# Side-chain replacements in a nanobody against ribosomal protein bS16

The target was small ribosomal subunit protein bS16 from Planctomycetota: MVRIRLQRQGRRNAPFYRLNAIDQRTRRDGRVIEALGWFNPLEKDAEKQLSLNGERIQYWLSVGAQPTETVRDMLGRAELLPAKMKEQWEADRKHARDVVEQKKAAAEAEAAAAAAGEGEKAQG

The starting nanobody, numbered sequentially along its chain, was: QVQLVESGGALVQPGGSLRLSCAASGFTDSFYIDRWYRQAPGKEREWVAGMDNPFGDTSYEDSVKGRFTISRDDARNTVYLQMNSLKPEDTAVYYCNVGLIPSYWGQGTQVTVSS

Predicted complex (target, then binder):
Amino acid sequence: MVRIRLQRQGRRNAPFYRLNAIDQRTRRDGRVIEALGWFNPLEKDAEKQLSLNGERIQYWLSVGAQPTETVRDMLGRAELLPAKMKEQWEADRKHARDVVEQKKAAAEAEAAAAAAGEGEKAQG
Amino acid sequence: QVQLVESGGALVQPGGSLRLSCAASGFTDSFYIDRWYRQAPGKEREWVAGMDNPFGDTSYEDSVKGRFTISRDDARNTVYLQMNSLKPEDTAVYYCNVGLIPSYWGQGTQVTVSS
Repeated sequence: MVRIRLQRQGRRNAPFYRLNAIDQRTRRDGRVIEALGWFNPLEKDAEKQLSLNGERIQYWLSVGAQPTETVRDMLGRAELLPAKMKEQWEADRKHARDVVEQKKAAAEAEAAAAAAGEGEKAQG
Repeated sequence: QVQLVESGGALVQPGGSLRLSCAASGFTDSFYIDRWYRQAPGKEREWVAGMDNPFGDTSYEDSVKGRFTISRDDARNTVYLQMNSLKPEDTAVYYCNVGLIPSYWGQGTQVTVSS
């Protein structure tokens, strides 16, 4: 089974990411079948930070390659997911948005309650 | 619809500390990078720190390692940069950049380190 996975590379304080099609029969050291792109978070020009080979990505997805969850999200935002996978991804994004908003509201309510109870100013 | 608002920039003396905040609204990606950049006058914008999500690994530019710490409060959808032992060469406009495809930029917050 082929997976599409992000691989984190580079030095400790200079990360670099590669998107690879990987033969799942090999474990975490998995043999790279094909390099599908890369991401350089240190690139100061945001338009030059990312390269995706959309045609090869779509090919691998068409023959049943399975992206990791993080890769699926990346490919959905890049409009590279096939229709069935895109539909599920959009449903999952809607759910994730609701959860983030609920947690933000709860954290703000908790902070407000704590401030009312203690009366301590954060800035003295 | 995604907005990033940085805050916390100030004038401080050398050796001082600041915590920058970058509050996101509308941001819901499951894989993304939190990044801080800075741009000093007359210079190109440079990467300062990064944290990949959901993995949580952090990395830093050599000149700030040990002094700066990137972190995130997922409940508040806010990323932070704790800056300790500030030096005059840390003077810059600091920008947060969050996301991957696409990524989003804040408008920046000014940090000035001067006696």

All structures and binding outcomes were computed rather than measured.

## Serine 30 to asparagine and arginine 35 to leucine

With these CDR1 replacements, predicted binding suffered relative to the template, the best design so far and initially the starting nanobody. Ser30 had hydrogen-bonded to the target's Asp73, whereas Arg35 had only grazed the target. No reliable bound structure emerged, so neither replacement could be singled out.

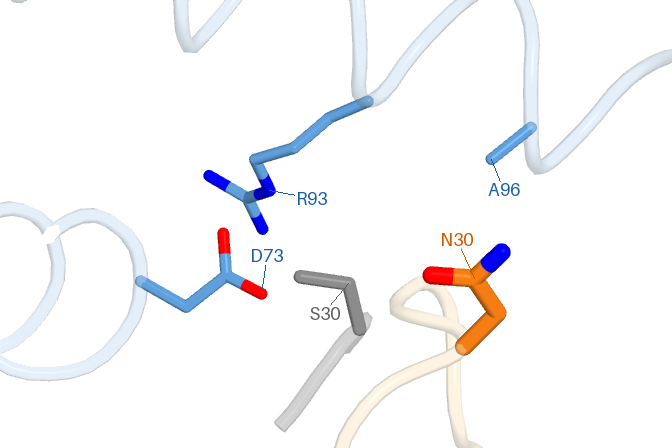
Serine 30 to asparagine near target Asp73 and Arg93, with the old side chain gray, the new one orange and target residues blue. The close-ups each come from a single predicted structure, whose polar contacts are dashed; only those that persist from model to model count as bonds in the text.

## Aspartate 29 to isoleucine and isoleucine 33 to arginine

This design's affinity was estimated to be lower than the template's. In CDR1, Asp29 had formed a salt bridge with the target's Arg77, and Ile33 had rested against its Phe39. The binding mode became uncertain, plausibly because a charge was removed where it had a partner and another introduced against a nonpolar surface.

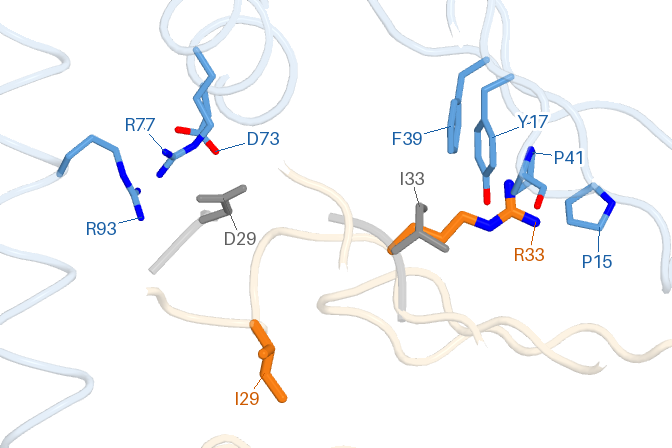
Aspartate 29 to isoleucine and isoleucine 33 to arginine, laid onto the earlier pose, with target Arg77 and Phe39.

## Phenylalanine 31 to tyrosine and aspartate 57 to glycine

The resulting design was modelled as a worse binder than the template and could not be placed with confidence. Phe31 in CDR1 had lain against target Leu6 and Thr70, where an added hydroxyl may have fitted poorly. Glycine also could not reproduce the salt bridge between Asp57 in CDR2 and target Arg8.

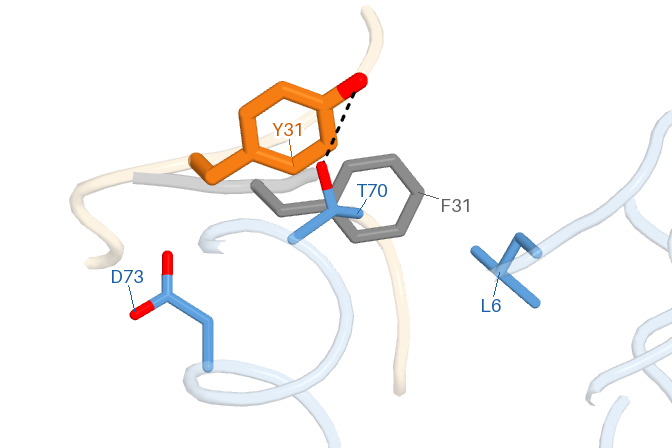
Phenylalanine 31 to tyrosine beside target Leu6 and Thr70.

## Aspartate 52 to leucine and isoleucine 101 to serine

Taken together, these replacements appeared to disfavor predicted binding, leaving no dependable pose. Asp52 in CDR2 had paired with target Arg8 and hydrogen-bonded to Tyr17, while Ile101 in CDR3 had contacted target Leu50, Met74, Arg77 and Ala78. Leucine lacked the carboxylate and serine the nonpolar bulk, and either loss could have mattered.

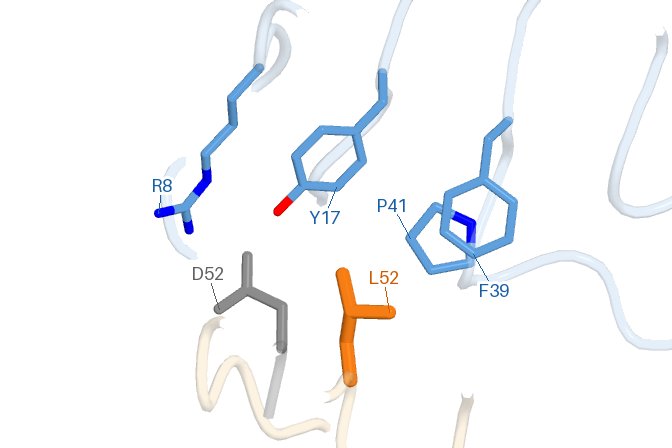
Aspartate 52 to leucine near target Arg8 and Tyr17.

## Leucine 100 to phenylalanine

This CDR3 replacement was expected to give the target a looser partner. Leu100 had fitted against target Phe39 and Met74. The ring preserved hydrophobicity but may have been awkward to accommodate in this template, although no trustworthy pose was available to show it.

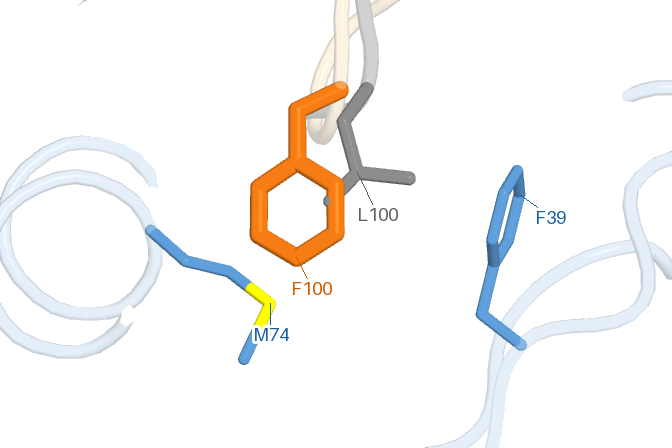
Leucine 100 to phenylalanine, laid onto the earlier pose, with target Phe39 and Met74.

## Aspartate 52 to lysine

With the charge at position 52 reversed, computed binding suffered and the pose was unresolved. Lysine would have set a positive charge near target Arg8, previously the aspartate's salt-bridge partner. As with the leucine design, the result suggested that this site preferred a small acidic residue.

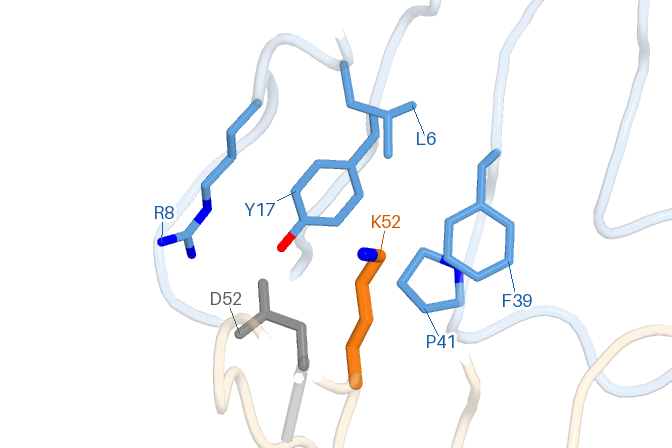
Aspartate 52 to lysine near target Arg8 and Tyr17.

## Arginine 35 to tyrosine

The tyrosine design's affinity was estimated to be close to the template's. Arg35 had only brushed target Phe39, Pro41 and Gln49, whereas the ring settled against Pro41. Elsewhere, a backbone hydrogen bond between framework Ala75 and target Lys104 disappeared, perhaps offsetting that gain. The replacement was not kept.

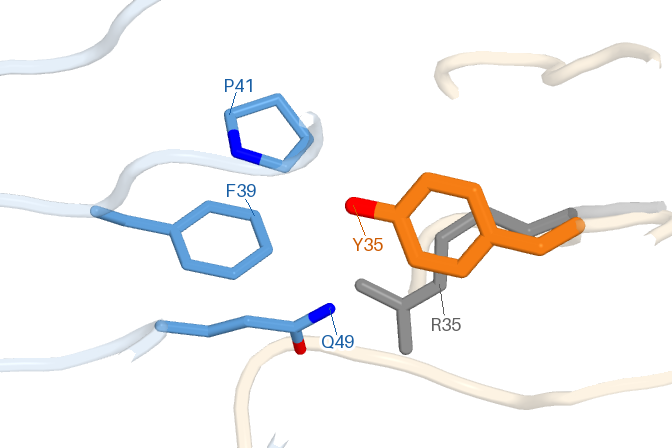
Arginine 35 to tyrosine beside target Phe39, Pro41 and Gln49.

## Aspartate 29 to arginine and leucine 100 to histidine

This pair was predicted to make a worse binder than the template, with no well-defined pose. Arginine could have relieved Asp29's unfavorable proximity to target Asp73, but would have faced the like charge of Arg77. Histidine meanwhile brought polarity to the nonpolar site formed by target Phe39 and Met74.

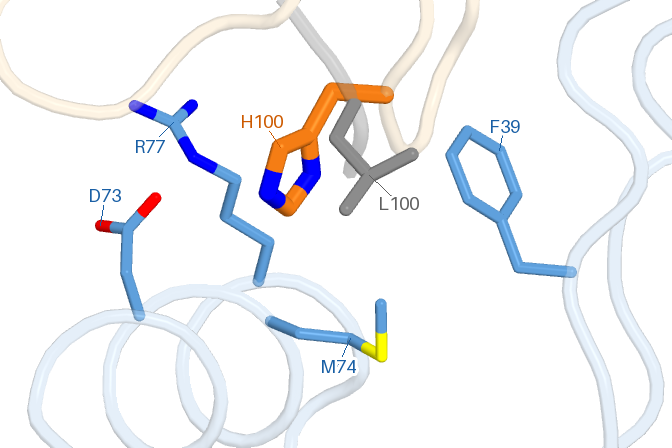
Leucine 100 to histidine near target Phe39 and Met74.

## Phenylalanine 31 to leucine and proline 102 to asparagine

In combination, these replacements appeared to favor predicted binding, and the design became the template. Leu31 retained the phenylalanine's contact with target Thr70 but exchanged Leu6 for Phe39. Asn102 in CDR3 only skimmed target Arg77, where proline had made no lasting contact. The binder's Asp52 and Ser59 also gained packing against target Pro41 and Leu42, respectively. The nanobody may have seated more closely, but neither replacement was tested alone.

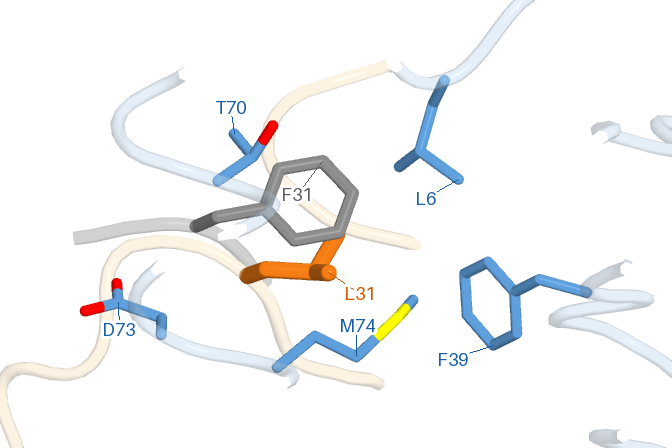
Phenylalanine 31 to leucine among target Leu6, Phe39 and Thr70.

## Glycine 50 to arginine and leucine 100 to isoleucine

These replacements were expected to yield a looser partner for the target. Arg50 in CDR2 reached target Pro15, Pro41 and Leu42, where glycine had scarcely met Leu42, but the recently gained packing of Asp52 and Ser59 vanished. Ile100 kept target Phe39 and lost Met74, and the binder's Thr28 lost its backbone hydrogen bond to target Arg93. The bulky arginine may have displaced its neighbors.

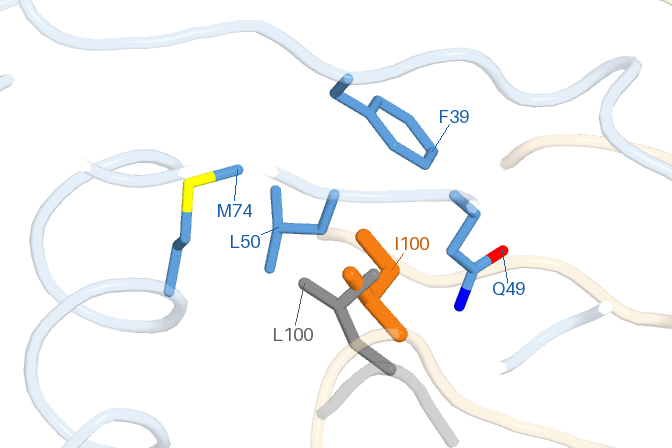
Leucine 100 to isoleucine beside target Phe39 and Met74.

## Serine 30 to threonine

With threonine at position 30, predicted binding improved, and this design became the template. Thr30 preserved serine's backbone and side-chain hydrogen bonding to target Asp73. The binder's Leu31 gained contact with target Leu6, while Ile101 lost Leu50. These shifts did not clearly explain the gain, although the branched side chain may have steadied the loop while retaining the hydroxyl.

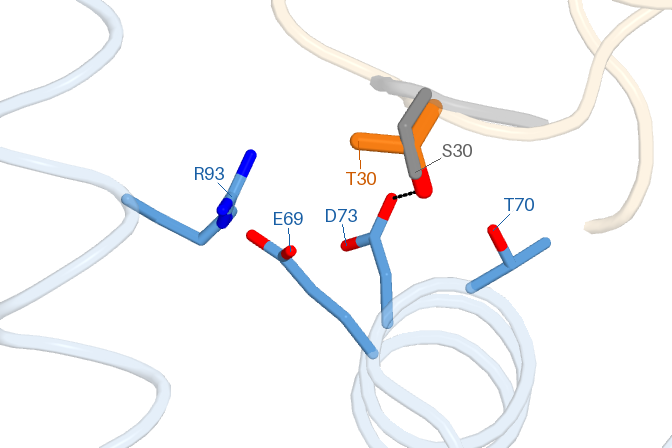
Serine 30 to threonine near target Thr70 and Asp73.

## Proline 54 to leucine

This design's affinity was estimated to be similar to the template's. Pro54 in CDR2 had made no persistent contact, whereas leucine lay against target Tyr17, and the neighboring Phe55 reached target Arg8. Leu31, however, lost target Leu6. The added packing brought no evident net benefit, and the template was retained.

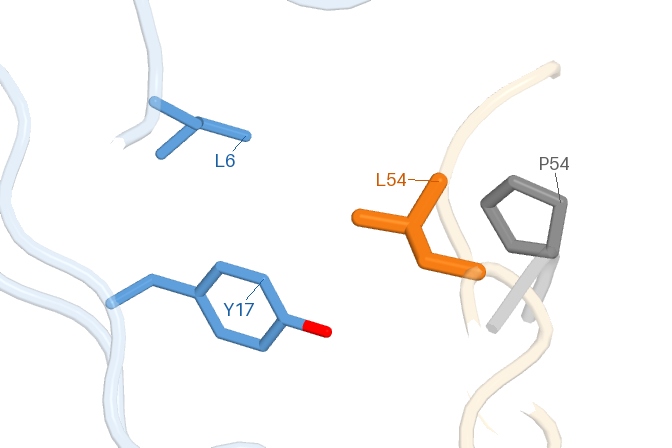
Proline 54 to leucine near target Leu6 and Tyr17.

## Threonine 28 to serine and proline 54 to leucine

The combined design was modelled as a worse binder than the template. Thr28 in CDR1 had hydrogen-bonded to target Arg77 and, through a backbone group, Arg93, while touching Ala96 and Arg97. Serine kept only the Arg97 contact. Leu54 again met target Tyr17, and Ile101 traded target Met74 for Leu50. Since Leu54 alone had been neutral, a weakened CDR1 anchor in this combination seemed a plausible cause.

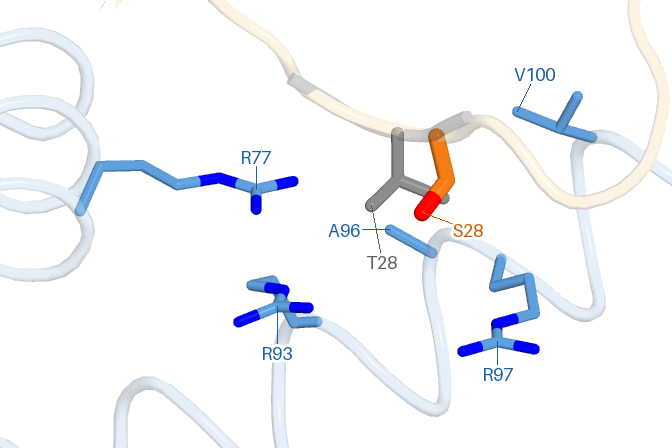
Threonine 28 to serine among target Arg77, Arg93, Ala96 and Arg97.

## Leucine 31 to isoleucine and phenylalanine 55 to tyrosine

Together, these conservative replacements appeared to disfavor computed binding. Ile31 kept target Phe39 but touched Thr70 instead of Leu6. Tyr55 in CDR2 added target Arg8 to the phenylalanine's contact with Tyr17, while Thr28 lost its backbone hydrogen bond to target Arg93. Branching nearer the backbone at position 31 may have disturbed CDR1, though the tyrosine could not be excluded.

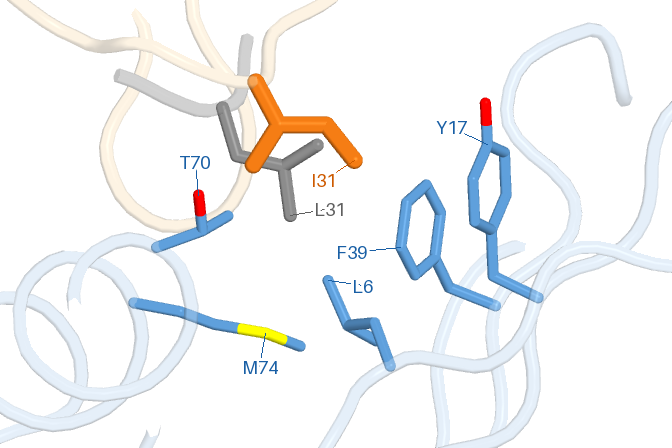
Leucine 31 to isoleucine among target Leu6, Phe39 and Thr70.

## Proline 54 to leucine and phenylalanine 55 to histidine

This pair was expected to give the target a tighter partner, and both replacements entered the template. Leu54 now packed against target Tyr17 and Phe39. His55 contacted target Arg8 and Tyr17 and hydrogen-bonded to the latter, which phenylalanine's ring could not do. These gains apparently outweighed the loss of Leu31's contact with target Leu6 and of a salt bridge between the binder's Glu61 and target Lys44. Comparison with Leu54 alone pointed to histidine, although it may have needed the leucine beside it.

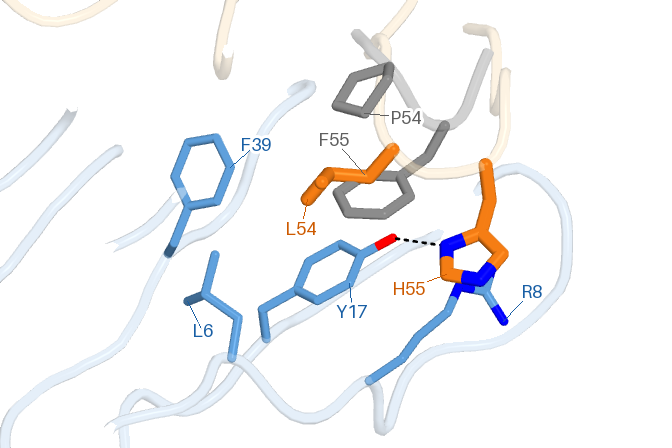
Proline 54 to leucine and phenylalanine 55 to histidine with target Arg8, Tyr17 and Phe39.

## Isoleucine 33 to valine and leucine 100 to phenylalanine

With these replacements, predicted binding was essentially unaffected, and neither was kept. Val33 retained target Pro41 but lost Phe39, while Phe100 extended beyond Phe39 to Leu50, Met74 and Arg77. Asp29 lost packing against target Arg77, and Arg35 lost a hydrogen bond to target Gln49. The smaller valine or the intervening replacements may have accommodated a ring that the starting nanobody had not tolerated.

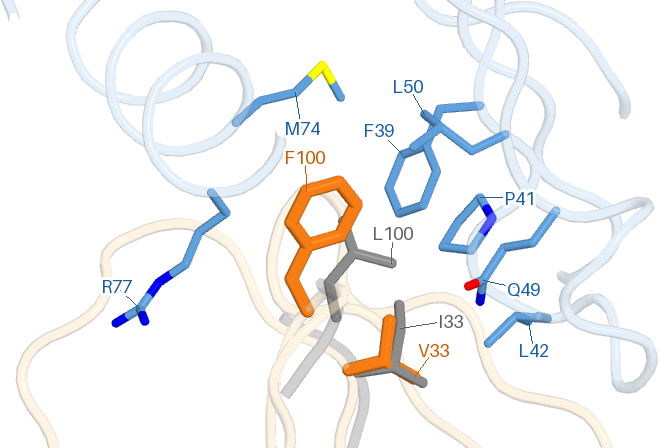
Isoleucine 33 to valine and leucine 100 to phenylalanine around target Phe39, Pro41 and Met74.

## Threonine 28 to serine

The serine design's affinity was estimated to be close to that of the template, which was retained. Here Ser28 preserved the backbone hydrogen bond to target Arg93 and the packing against Ala96 and Arg97. The binder's Ala24 and Gly26 gained backbone hydrogen bonds to target Lys104 and Glu101, respectively. Threonine's methyl group therefore seemed dispensable when the anchor stayed in place.

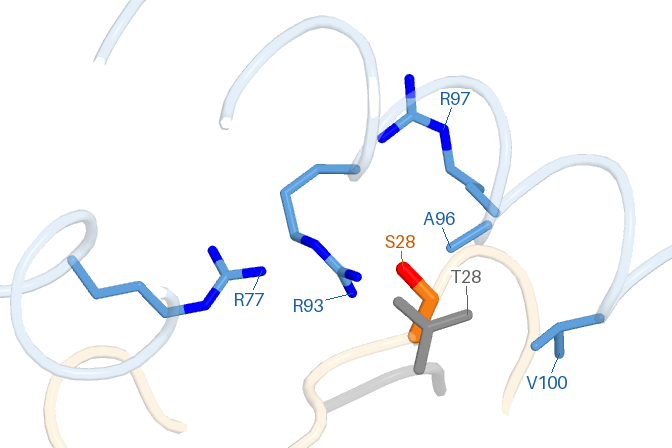
Threonine 28 to serine near target Arg93, Ala96 and Arg97.

## The final design and the target's preferences

The best design carried Thr30, Leu31, Leu54, His55 and Asn102: QVQLVESGGALVQPGGSLRLSCAASGFTDTLYIDRWYRQAPGKEREWVAGMDNLHGDTSYEDSVKGRFTISRDDARNTVYLQMNSLKPEDTAVYYCNVGLINSYWGQGTQVTVSS

Its predicted binding was far better than that of the starting nanobody, although the modelled interface was only moderately confident.

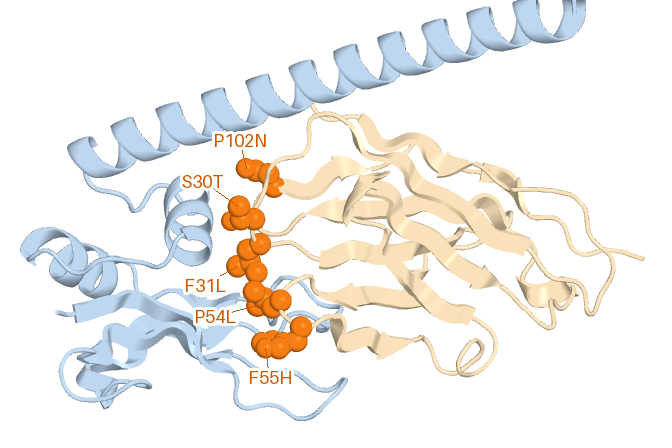
The final complex, with the target pale blue, the binder pale orange and side chains differing from the start as orange spheres.

The predictions favored a nonpolar center, with binder positions 31, 33, 54 and 100 gathered around target Phe39, and Ile101 against target Met74, Arg77 and Ala78. Leucine suited position 31, while phenylalanine at 100 was tolerated only in a later template alongside Val33.

Around that center, they favored matched polar groups: a small hydroxyl-bearing residue at 28 near target Arg93, threonine at 30 for target Asp73, and histidine at 55, beside Leu54, for target Tyr17. Aspartates at 29 and 57 complemented target Arg77 and Arg8. Aspartate also remained preferable at 52, although it finally packed against target Pro41 without its original salt bridge.

Designs that removed these acids, put polar or charged residues in the nonpolar center, or added bulk at position 50 were disfavored, though most of that evidence came from paired replacements. Additional contacts were not in themselves enough to improve predicted binding, particularly when the CDR1 hydrogen bond to target Arg93 was lost.